Antibody variants against a tyrosine recombinase

The target was a tyrosine recombinase from Enterobacteriaceae, possibly a single domain of it: MNRLLDIDINDPLAVRDRAMLEVMYGAGLRLSELVGLDIKHLDLESGEVWVMGKGSKERRLPIGRNAVAWIEHWLDLRDLFGSEDDALFLSKLGKRISARNVQKRFCRMGHQTRAE

The starting antibody Fv, numbered sequentially along each chain, was: VH: EVQLVESGAEVKKPGASVKVSCKASGYTFTSYGMHWVRQAPGQRLEWMGWINPGYGFIKYSQKFQDRVTITRDTSASTAYMELSSLRSEDTAIYYCARVDLTLKSGNSLSDYEAKVYWGQGTLVTVSS VL: QSALTQPASVSGSPGQSITISCTGTSSDIGRRNYVSWFQQHPGKAPKLMLYDVSKRSSGVSSRFSGSKSGNTASLTISGLQAEDEADYYCSSDITYIGGVFGGGTKLTVL

Computed backbone of the complex, before any changes:
């Protein structure tokens, strides 16, 4: 990702959106794979994310240091939501964010998503 | 100019409740979280809780969670902290505070500035 | 979350350097870089001096520096001056104020 993103880091959901963008770009995820991520699918020490691919095969994908930093920041903010949901990325209601919501958020930020 | 103006000093009896207000101006109230911190005379700072006024997310200190209620009125740009079942040890100055983070270089999380704005403090005295 | 441990007091003479420690756990200070330091003069609200371990808030003198090793963060004040006499509090939280403050350290300038 080579473009400056103008976000307000005081807004916890803007930080979430930036972390989602970094992960999706960095690992080349489809939108359905992004919203399906749980916290347990992260290996931040190794800089990797785990996704379930076609045929129920696990794929371990690298993510960059910048993506790790944004995910760590989001995870700390996520604790403020008090959610018991396993989803890595939450809606403002504290539940797994929908693919449609992500698409709308990314479009507003000037990014296209790869829906499948 | 960012300002946090708290309600005036209060004198209360044990067992009563107090509600301190914090009116914000000079910025978009719903974009920034607001903390409540108290300090009894000669004592340490104690964090009481936090609210994100835009989303309504609230976190309470474990110590105060059974007696404190934090709310806001977004149309009035005002946050509130209510402490119930007051005791003499609740005599303290109560502060609201807001953190402002500004990215200096657009895309880097490591390159930002932090500022903290404080209300003037509200003295609450609890005596029989 | 556990309380952060600070010495109750420290003292120094003008021109000296002093260090105030703030010890927590691996889950607060050890694993995170959200350590903040606040200065408080009598009768006034606290002032943010340092955040993210070592970053100075706007307008804070370069005499104030911060570091972290393991579960302990440190605030160092060099070239100690009379106006540095105050209470100092650490905090370790992404919101910089939230969670738990350290117990505070009274700095006396002799």
């Amino acid at each position: 990702m080579n473009r400056l993103l103008d976000i307000d880091i005081n807004d916890p959901l803007a930080v979430r959106d930036r972390a989602m963008l970094e992960v999706m770009y960095g690992a080349g995820l489809r939108l359905s794979e992004l919203v399906g991520l749980d916290i347990k699918h992260l290996d931040l020490e190794s800089g990797e994310v785990w996704v379930m691919g076609k045929g129920s095969k696990e794929r371990r994908l690298p993510i960059g240091r910048n993506a790790v930093a944004w995910i760590e920041h989001w995870l700390d903010l996520r604790d403020l939501f008090g959610s018991e949901d396993d989803a890595l990325f939450l809606s403002k209601l504290g539940k797994r964010i929908s693919a449609r919501n992500v698409q709308k958020r990314f479009c507003r930020m000037g990014h296209q998503t790869r829906a499948e | 100019e960012v300002q946090l103006v708290e309600s005036g000093a209060e004198v209360k009896k044990p067992g009563a409740s107090v509600k301190v207000s914090c009116k914000a101006s000079g910025y978009t109230f719903t974009s920034y979280g607001m903390h409540w911190v108290r300090q009894a005379p000669g004592q340490r700072l104690e964090w009481m809780g936090w609210i994100n006024p835009g989303y309504g997310f609230i976190k309470y200190s474990q110590k105060f969670q059974d007696r404190v209620t934090i709310t806001r009125d977004t149309s009035a740009s005002t946050a509130y902290m209510e402490l119930s079942s007051l005791r003499s040890e609740d005599t303290a100055i109560y502060y609201c505070a807001r953190v402002d983070l500004t990215l200096k270089s657009g895309n880097s999380l490591s390159d930002y500035e932090a500022k903290v704005y404080w209300g003037q403090g509200t003295l609450v005295t609890v005596s029989s | 979350q556990s309380a952060l441990t600070q010495p109750a007091s420290v003292s120094g003479s003008p021109g000296q350097s002093i260090t105030i420690s703030c010890t927590g756990t691996s889950s607060d200070i050890g694993r995170r870089n959200y350590v903040s330091w606040f200065q408080q003069h009598p009768g006034k609200a606290p002032k943010l001096m340092l955040y993210d371990v070592s970053k100075r808030s706007s307008g804070v003198s370069s005499r104030f520096s911060g570091s972290k090793s393991g579960n302990t963060a440190s605030l160092t004040i060099s070239g100690l001056q009379a106006e540095d006499e105050a209470d100092y509090y650490c905090s370790s939280d992404i919101t910089y104020i939230g969670g738990v403050f350290g117990g505070g350290t009274k700095l006396t300038v002799l």

The structures and binding effects described here may be reasonable, but all were computed and none was measured.

1. VH W50F with VH L101N ranked lower than the starting design, which remained the reference. Trp50 in CDR-H2 had rested against target Leu80, and the smaller phenylalanine made no lasting contact. In CDR-H3, Asn101 preserved leucine's packing on target Ile9 and hydrogen-bonded to that loop at Ile9 and Asn10. These bonds and new contacts elsewhere may not have repaid the lost hydrophobic cover, though either mutation could have been responsible.

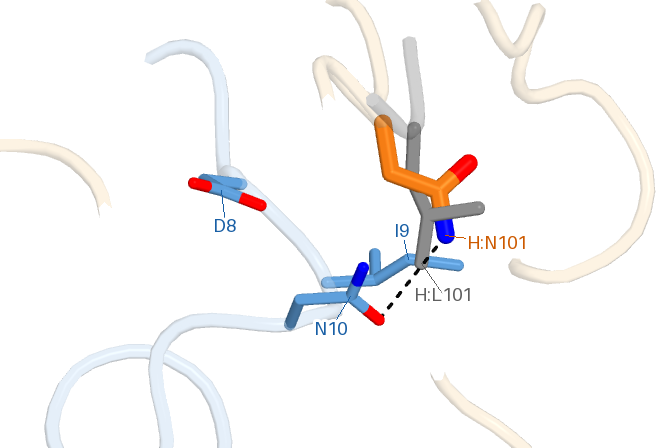
VH L101N beside target Asp8, Ile9 and Asn10, with the old side chain in gray, the new one in orange and target residues in blue. These views use one predicted model apiece and draw its polar contacts as dashes; the text goes by what most predictions agree on, which may be fewer bonds.

2. The pair VH F57S and VL R32S was predicted to diminish binding greatly. Phe57 in CDR-H2 had packed against target Phe81, while Arg32 in CDR-L1 had formed a salt bridge with target Asp76. Serine offers neither an aromatic face nor a charge, so both interactions were presumably forfeited, but the variant could not be placed reliably enough to inspect its contacts.

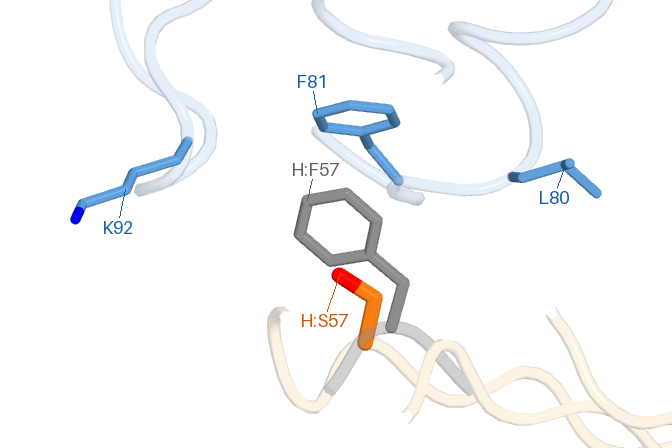
VH F57S near target Leu80, Phe81 and Lys92, with the variant superposed on the earlier design's pose.

3. Combining VH N52Y with VL Y96L was predicted to boost binding, and this variant became the reference. Asn52 in CDR-H2 had only grazed target Pro12, whereas tyrosine lay against both Asp11 and Pro12. VH Phe57 also picked up target Leu13. Neither residue at VL 96 made a steady contact in this comparison. Aromatic rings pack well on proline, making Tyr52 the likelier contributor, although the mutations were not tested separately.

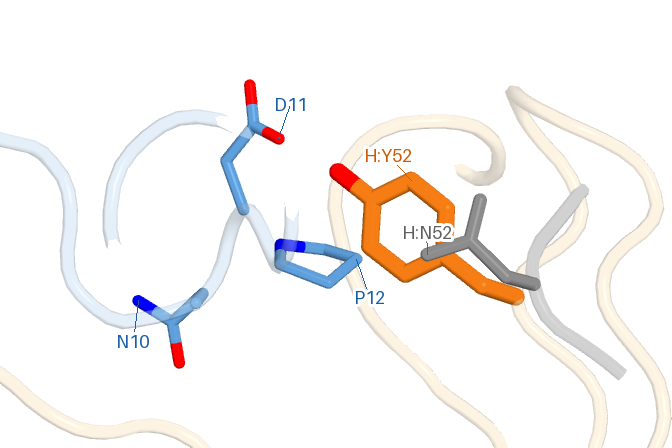
VH N52Y beside target Asn10, Asp11 and Pro12.

4. A variant carrying VH Y52M and VH Y55N ranked far lower. Met52 still touched target Asp11 but gave up Pro12. Asn55 retained the hydrogen bond to Asp11 while losing tyrosine's packing on Asp11, Pro12 and Leu13. The binder shifted, and VH Tyr32 and Leu101 lost, respectively, their packing and backbone hydrogen bond with target Asn10. Despite some new contacts, the result suggested that this patch needed broad ring surfaces as well as a hydrogen bond.

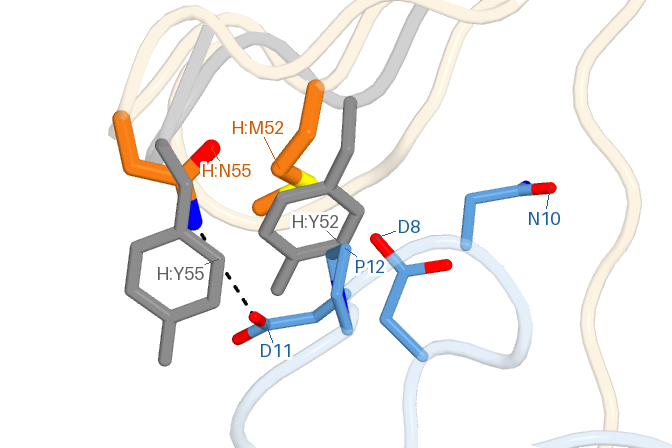
VH Y55N and Y52M near target Asp8, Asn10, Asp11 and Pro12, with the old binder superposed on the new pose.

5. VH S31G together with the reversion VH Y52N was predicted to be deleterious. Position 31 in CDR-H1 was marginal either way, brushing target Asn10 as serine and Asp8 as glycine. Asn52 lost tyrosine's contacts with target Asp11 and Pro12, and neighbouring VH Tyr55 stopped packing on Asp11. Backbone hydrogen bonds from CDR-H3 to the same loop rearranged. Removal of the ring was the more obvious explanation, though glycine's flexibility could have contributed.

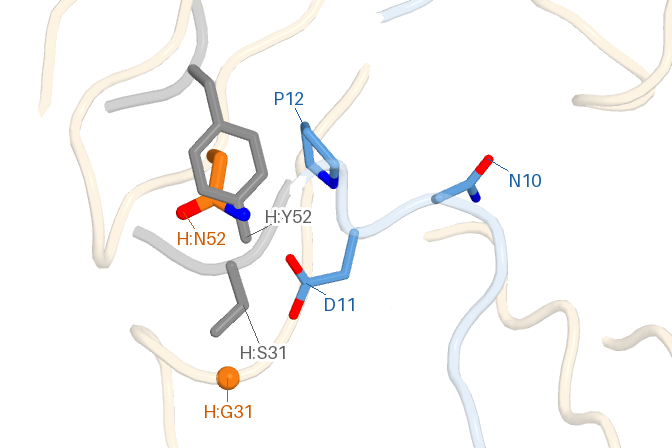
VH Y52N and S31G with target Asn10, Asp11 and Pro12.

6. On its own, VH L109P ranked higher and was carried into a new reference. Proline at this CDR-H3 position met the same helical target residues as leucine had: Ala69, Trp70 and His73. The gains appeared elsewhere, as a backbone hydrogen bond from VH Asn107 to target Trp70 and packing of VL Ile94 on target Leu77. Proline restricts the backbone, so it may have steadied the loop in a suitable shape while still supplying a nonpolar surface.

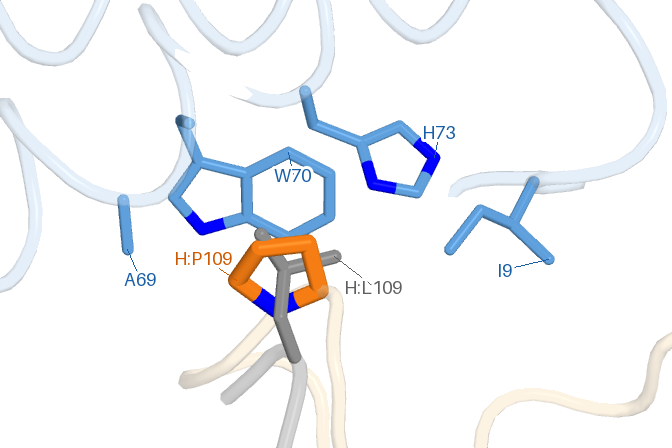
VH L109P among target Ile9, Ala69, Trp70 and His73.

7. The mutation VH N107S was predicted to be essentially neutral, and the reference kept asparagine. Both residues hydrogen-bonded through the backbone to target Asn66 and Trp70. Such bonds depend mainly on the path of the loop, which probably explained why a shorter polar side chain mattered so little.

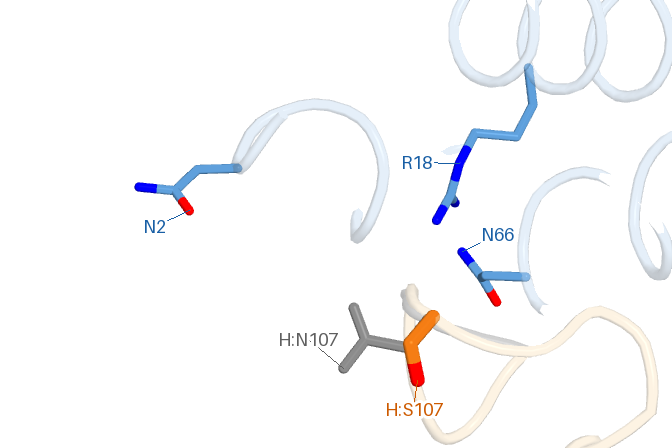
VH N107S near target Asn2, Arg18 and Asn66.

8. Pairing VH Y52N with VL Y34D was predicted to diminish binding sharply. Asn52 again made only glancing contact with target Pro12. Tyr34 in CDR-L1 had packed against target Asp76 and hydrogen-bonded to it, whereas aspartate placed a negative charge beside that carboxylate. The binder moved, losing contacts with target Leu13, His73 and Leu77. Charge repulsion plausibly compounded the loss of the ring at VH 52.

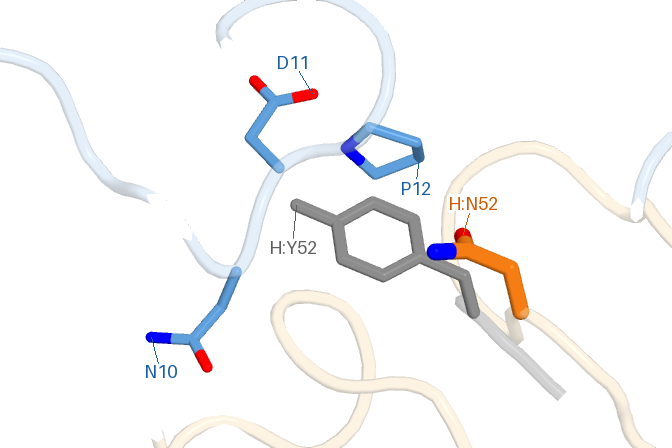
VH Y52N beside target Asn10, Asp11 and Pro12.

9. With VH P109G alone, the design ranked much lower. Glycine kept none of proline's packing on target Ala69, Trp70 and His73, and the backbone hydrogen bond from VH Gly106 to target Arg18 disappeared too. Since leucine had also covered this patch, the position seemed to need a nonpolar side chain, and glycine probably loosened the loop as well.

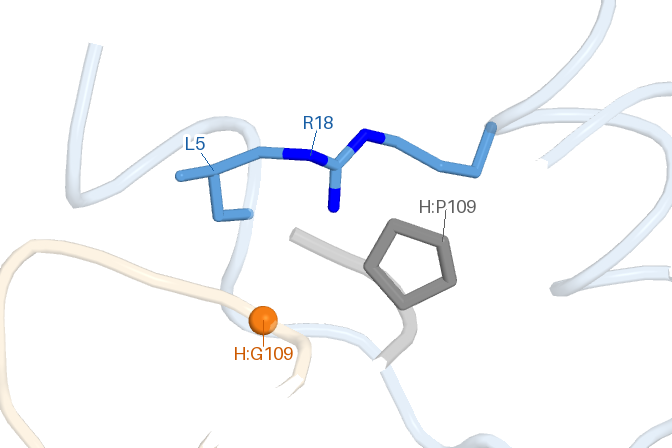
VH P109G with target Leu5 and Arg18, the old binder superposed on the new pose.

10. VH Y52V plus VL Y34L was predicted to be deleterious. Val52 no longer held a contact with the target, apparently being too short to reach Asp11 and Pro12. Leu34 could not donate tyrosine's hydrogen bond to target Asp76 and scarcely reached that residue. Hydrophobicity alone did not appear to replace these tyrosines, although their separate costs were unresolved.

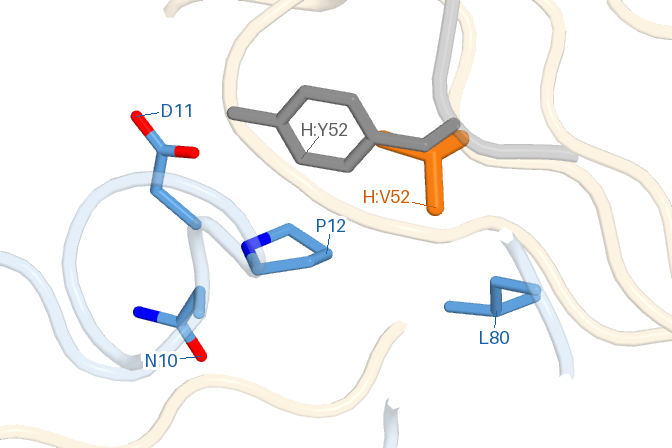
VH Y52V with target Asn10, Asp11, Pro12 and Leu80.

11. The variant with VH Y55L and VH P109V ranked far below the reference. Leu55 packed on target Leu13 and Lys92 but lost tyrosine's hydrogen bond to Asp11 and its contact with Pro12. The pose changed, and although VH Tyr52 now bonded to Asp11, the contacts with target Asn10 noted in variant 4 were again lost. Val109 still covered target Ala69, Trp70 and His73. The contacts therefore pointed toward position 55, without excluding a cost from losing proline's rigidity.

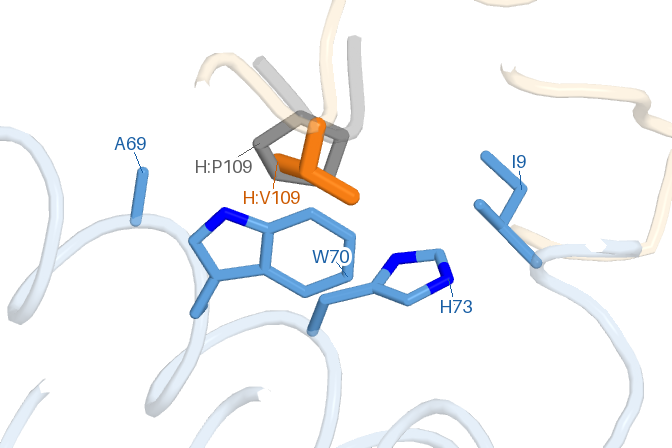
VH P109V among target Ile9, Ala69, Trp70 and His73.

12. Introducing VL R31Y and VL I94F was predicted to be beneficial, and both entered the reference. Position 31 in CDR-L1 had no stable target contact before or after, and Phe94 in CDR-L3 actually gave up isoleucine's packing on target His73, Asp76 and Leu77. Meanwhile, VL Tyr34 gained a hydrogen bond to target His73, VH Tyr55 reached target Lys92, and VH Phe57 met target Leu80 as VH Lys59 left it. The mutated residues' own contacts did not explain the improvement, which may have been indirect.

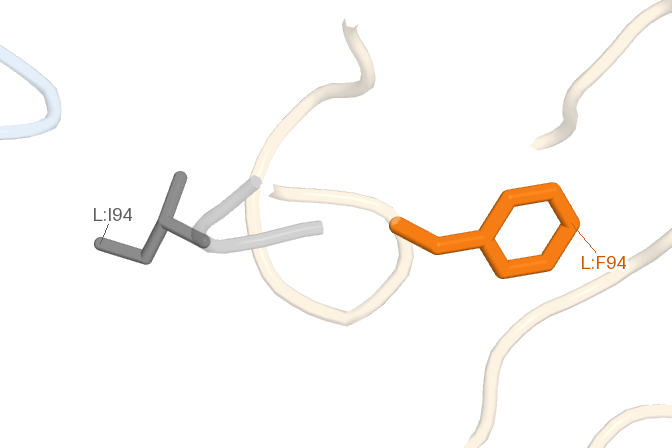
VL I94F, with the old binder superposed on the new pose and no target residue close enough to draw.

13. VH Y52Q combined with VL R32K was predicted to diminish binding substantially. Gln52 hydrogen-bonded to target Asp11 but surrendered tyrosine's packing across Asn10, Asp11 and Pro12, and VH Tyr32 and Leu101 again lost interactions with Asn10. Lys32 kept the positive charge yet failed to maintain the salt bridge with target Asp76. Arginine's reach and forked guanidinium group may have mattered, though its share of the effect was not isolated.

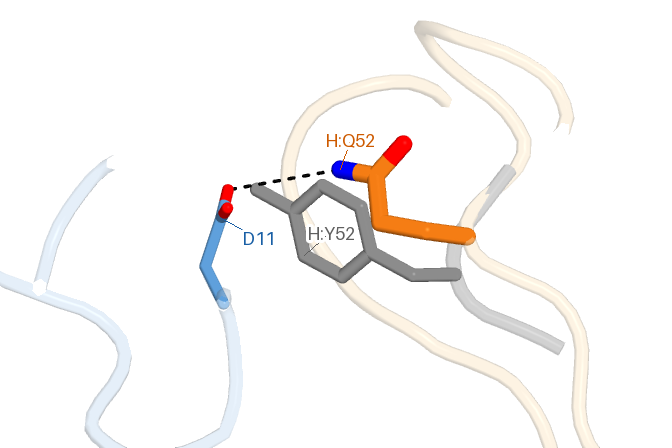
VH Y52Q beside target Asp11, with the old binder superposed on the new pose.

14. VH N107D ranked about level with the reference and was not adopted. Aspartate kept the backbone hydrogen bond to target Asn66 and added one to Trp70. As with serine, the indifference to side chain, here even a charged one, was consistent with a position that worked through its main chain.

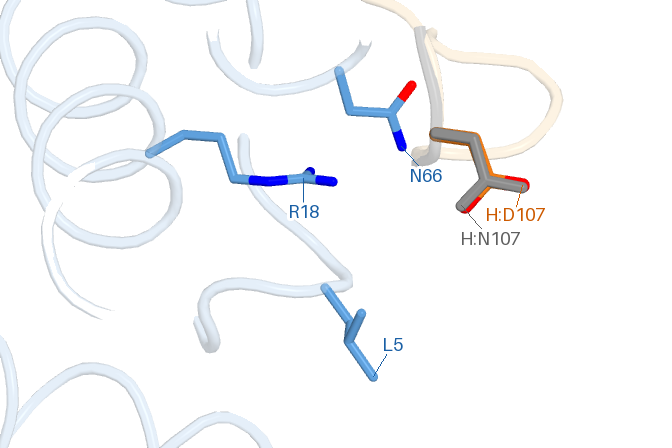
VH N107D near target Leu5, Arg18 and Asn66.

The best design overall was variant 12, which carried VH N52Y and L109P with VL R31Y, I94F and Y96L. It ranked far higher than the starting design and had a confidently predicted interface. Its sequence was: VH: EVQLVESGAEVKKPGASVKVSCKASGYTFTSYGMHWVRQAPGQRLEWMGWIYPGYGFIKYSQKFQDRVTITRDTSASTAYMELSSLRSEDTAIYYCARVDLTLKSGNSPSDYEAKVYWGQGTLVTVSS VL: QSALTQPASVSGSPGQSITISCTGTSSDIGYRNYVSWFQQHPGKAPKLMLYDVSKRSSGVSSRFSGSKSGNTASLTISGLQAEDEADYYCSSDFTLIGGVFGGGTKLTVL

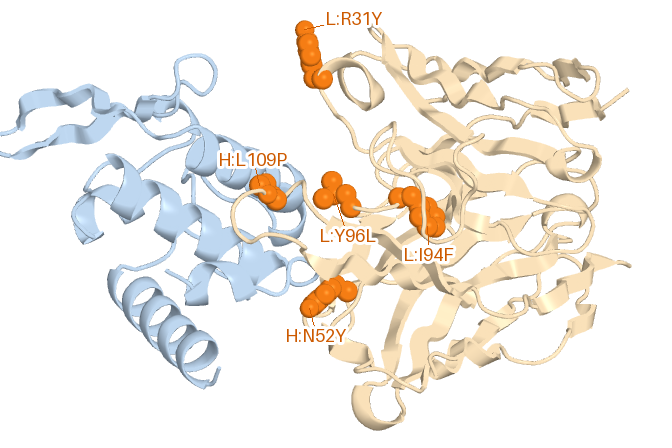
The final complex, with the target in pale blue, the binder in pale orange and side chains that differ from the start as orange spheres.

Around target Asn10 to Leu13, the predictions favored aromatic cover: VH Tyr52 for packing and VH Tyr55 for packing plus a hydrogen bond to Asp11. Every variant that replaced either tyrosine ranked lower, although each carried a second mutation. VH Trp50 and Phe57 supplied large hydrophobic surfaces at target Leu80 and Phe81, and VH Tyr32 lay against target Asn10.

In CDR-H3, the favored design kept leucines at VH 101 and 103 against target Ile9. The clearest single-mutation evidence supported proline at VH 109, facing target Ala69, Trp70 and His73. VH 106 and 107 contributed backbone hydrogen bonds, and 107 tolerated asparagine, serine or aspartate.

At target Asp76, the predictions favored a salt bridge from VL Arg32 and a hydrogen bond from VL Tyr34, with VL Leu96 and Ile97 ultimately packing on nearby target Leu77. They argued against glycine at VH 109 and, less directly, against a negative charge beside Asp76, lysine in place of VL Arg32, and trading the interface's aromatic rings for smaller or more flexible side chains.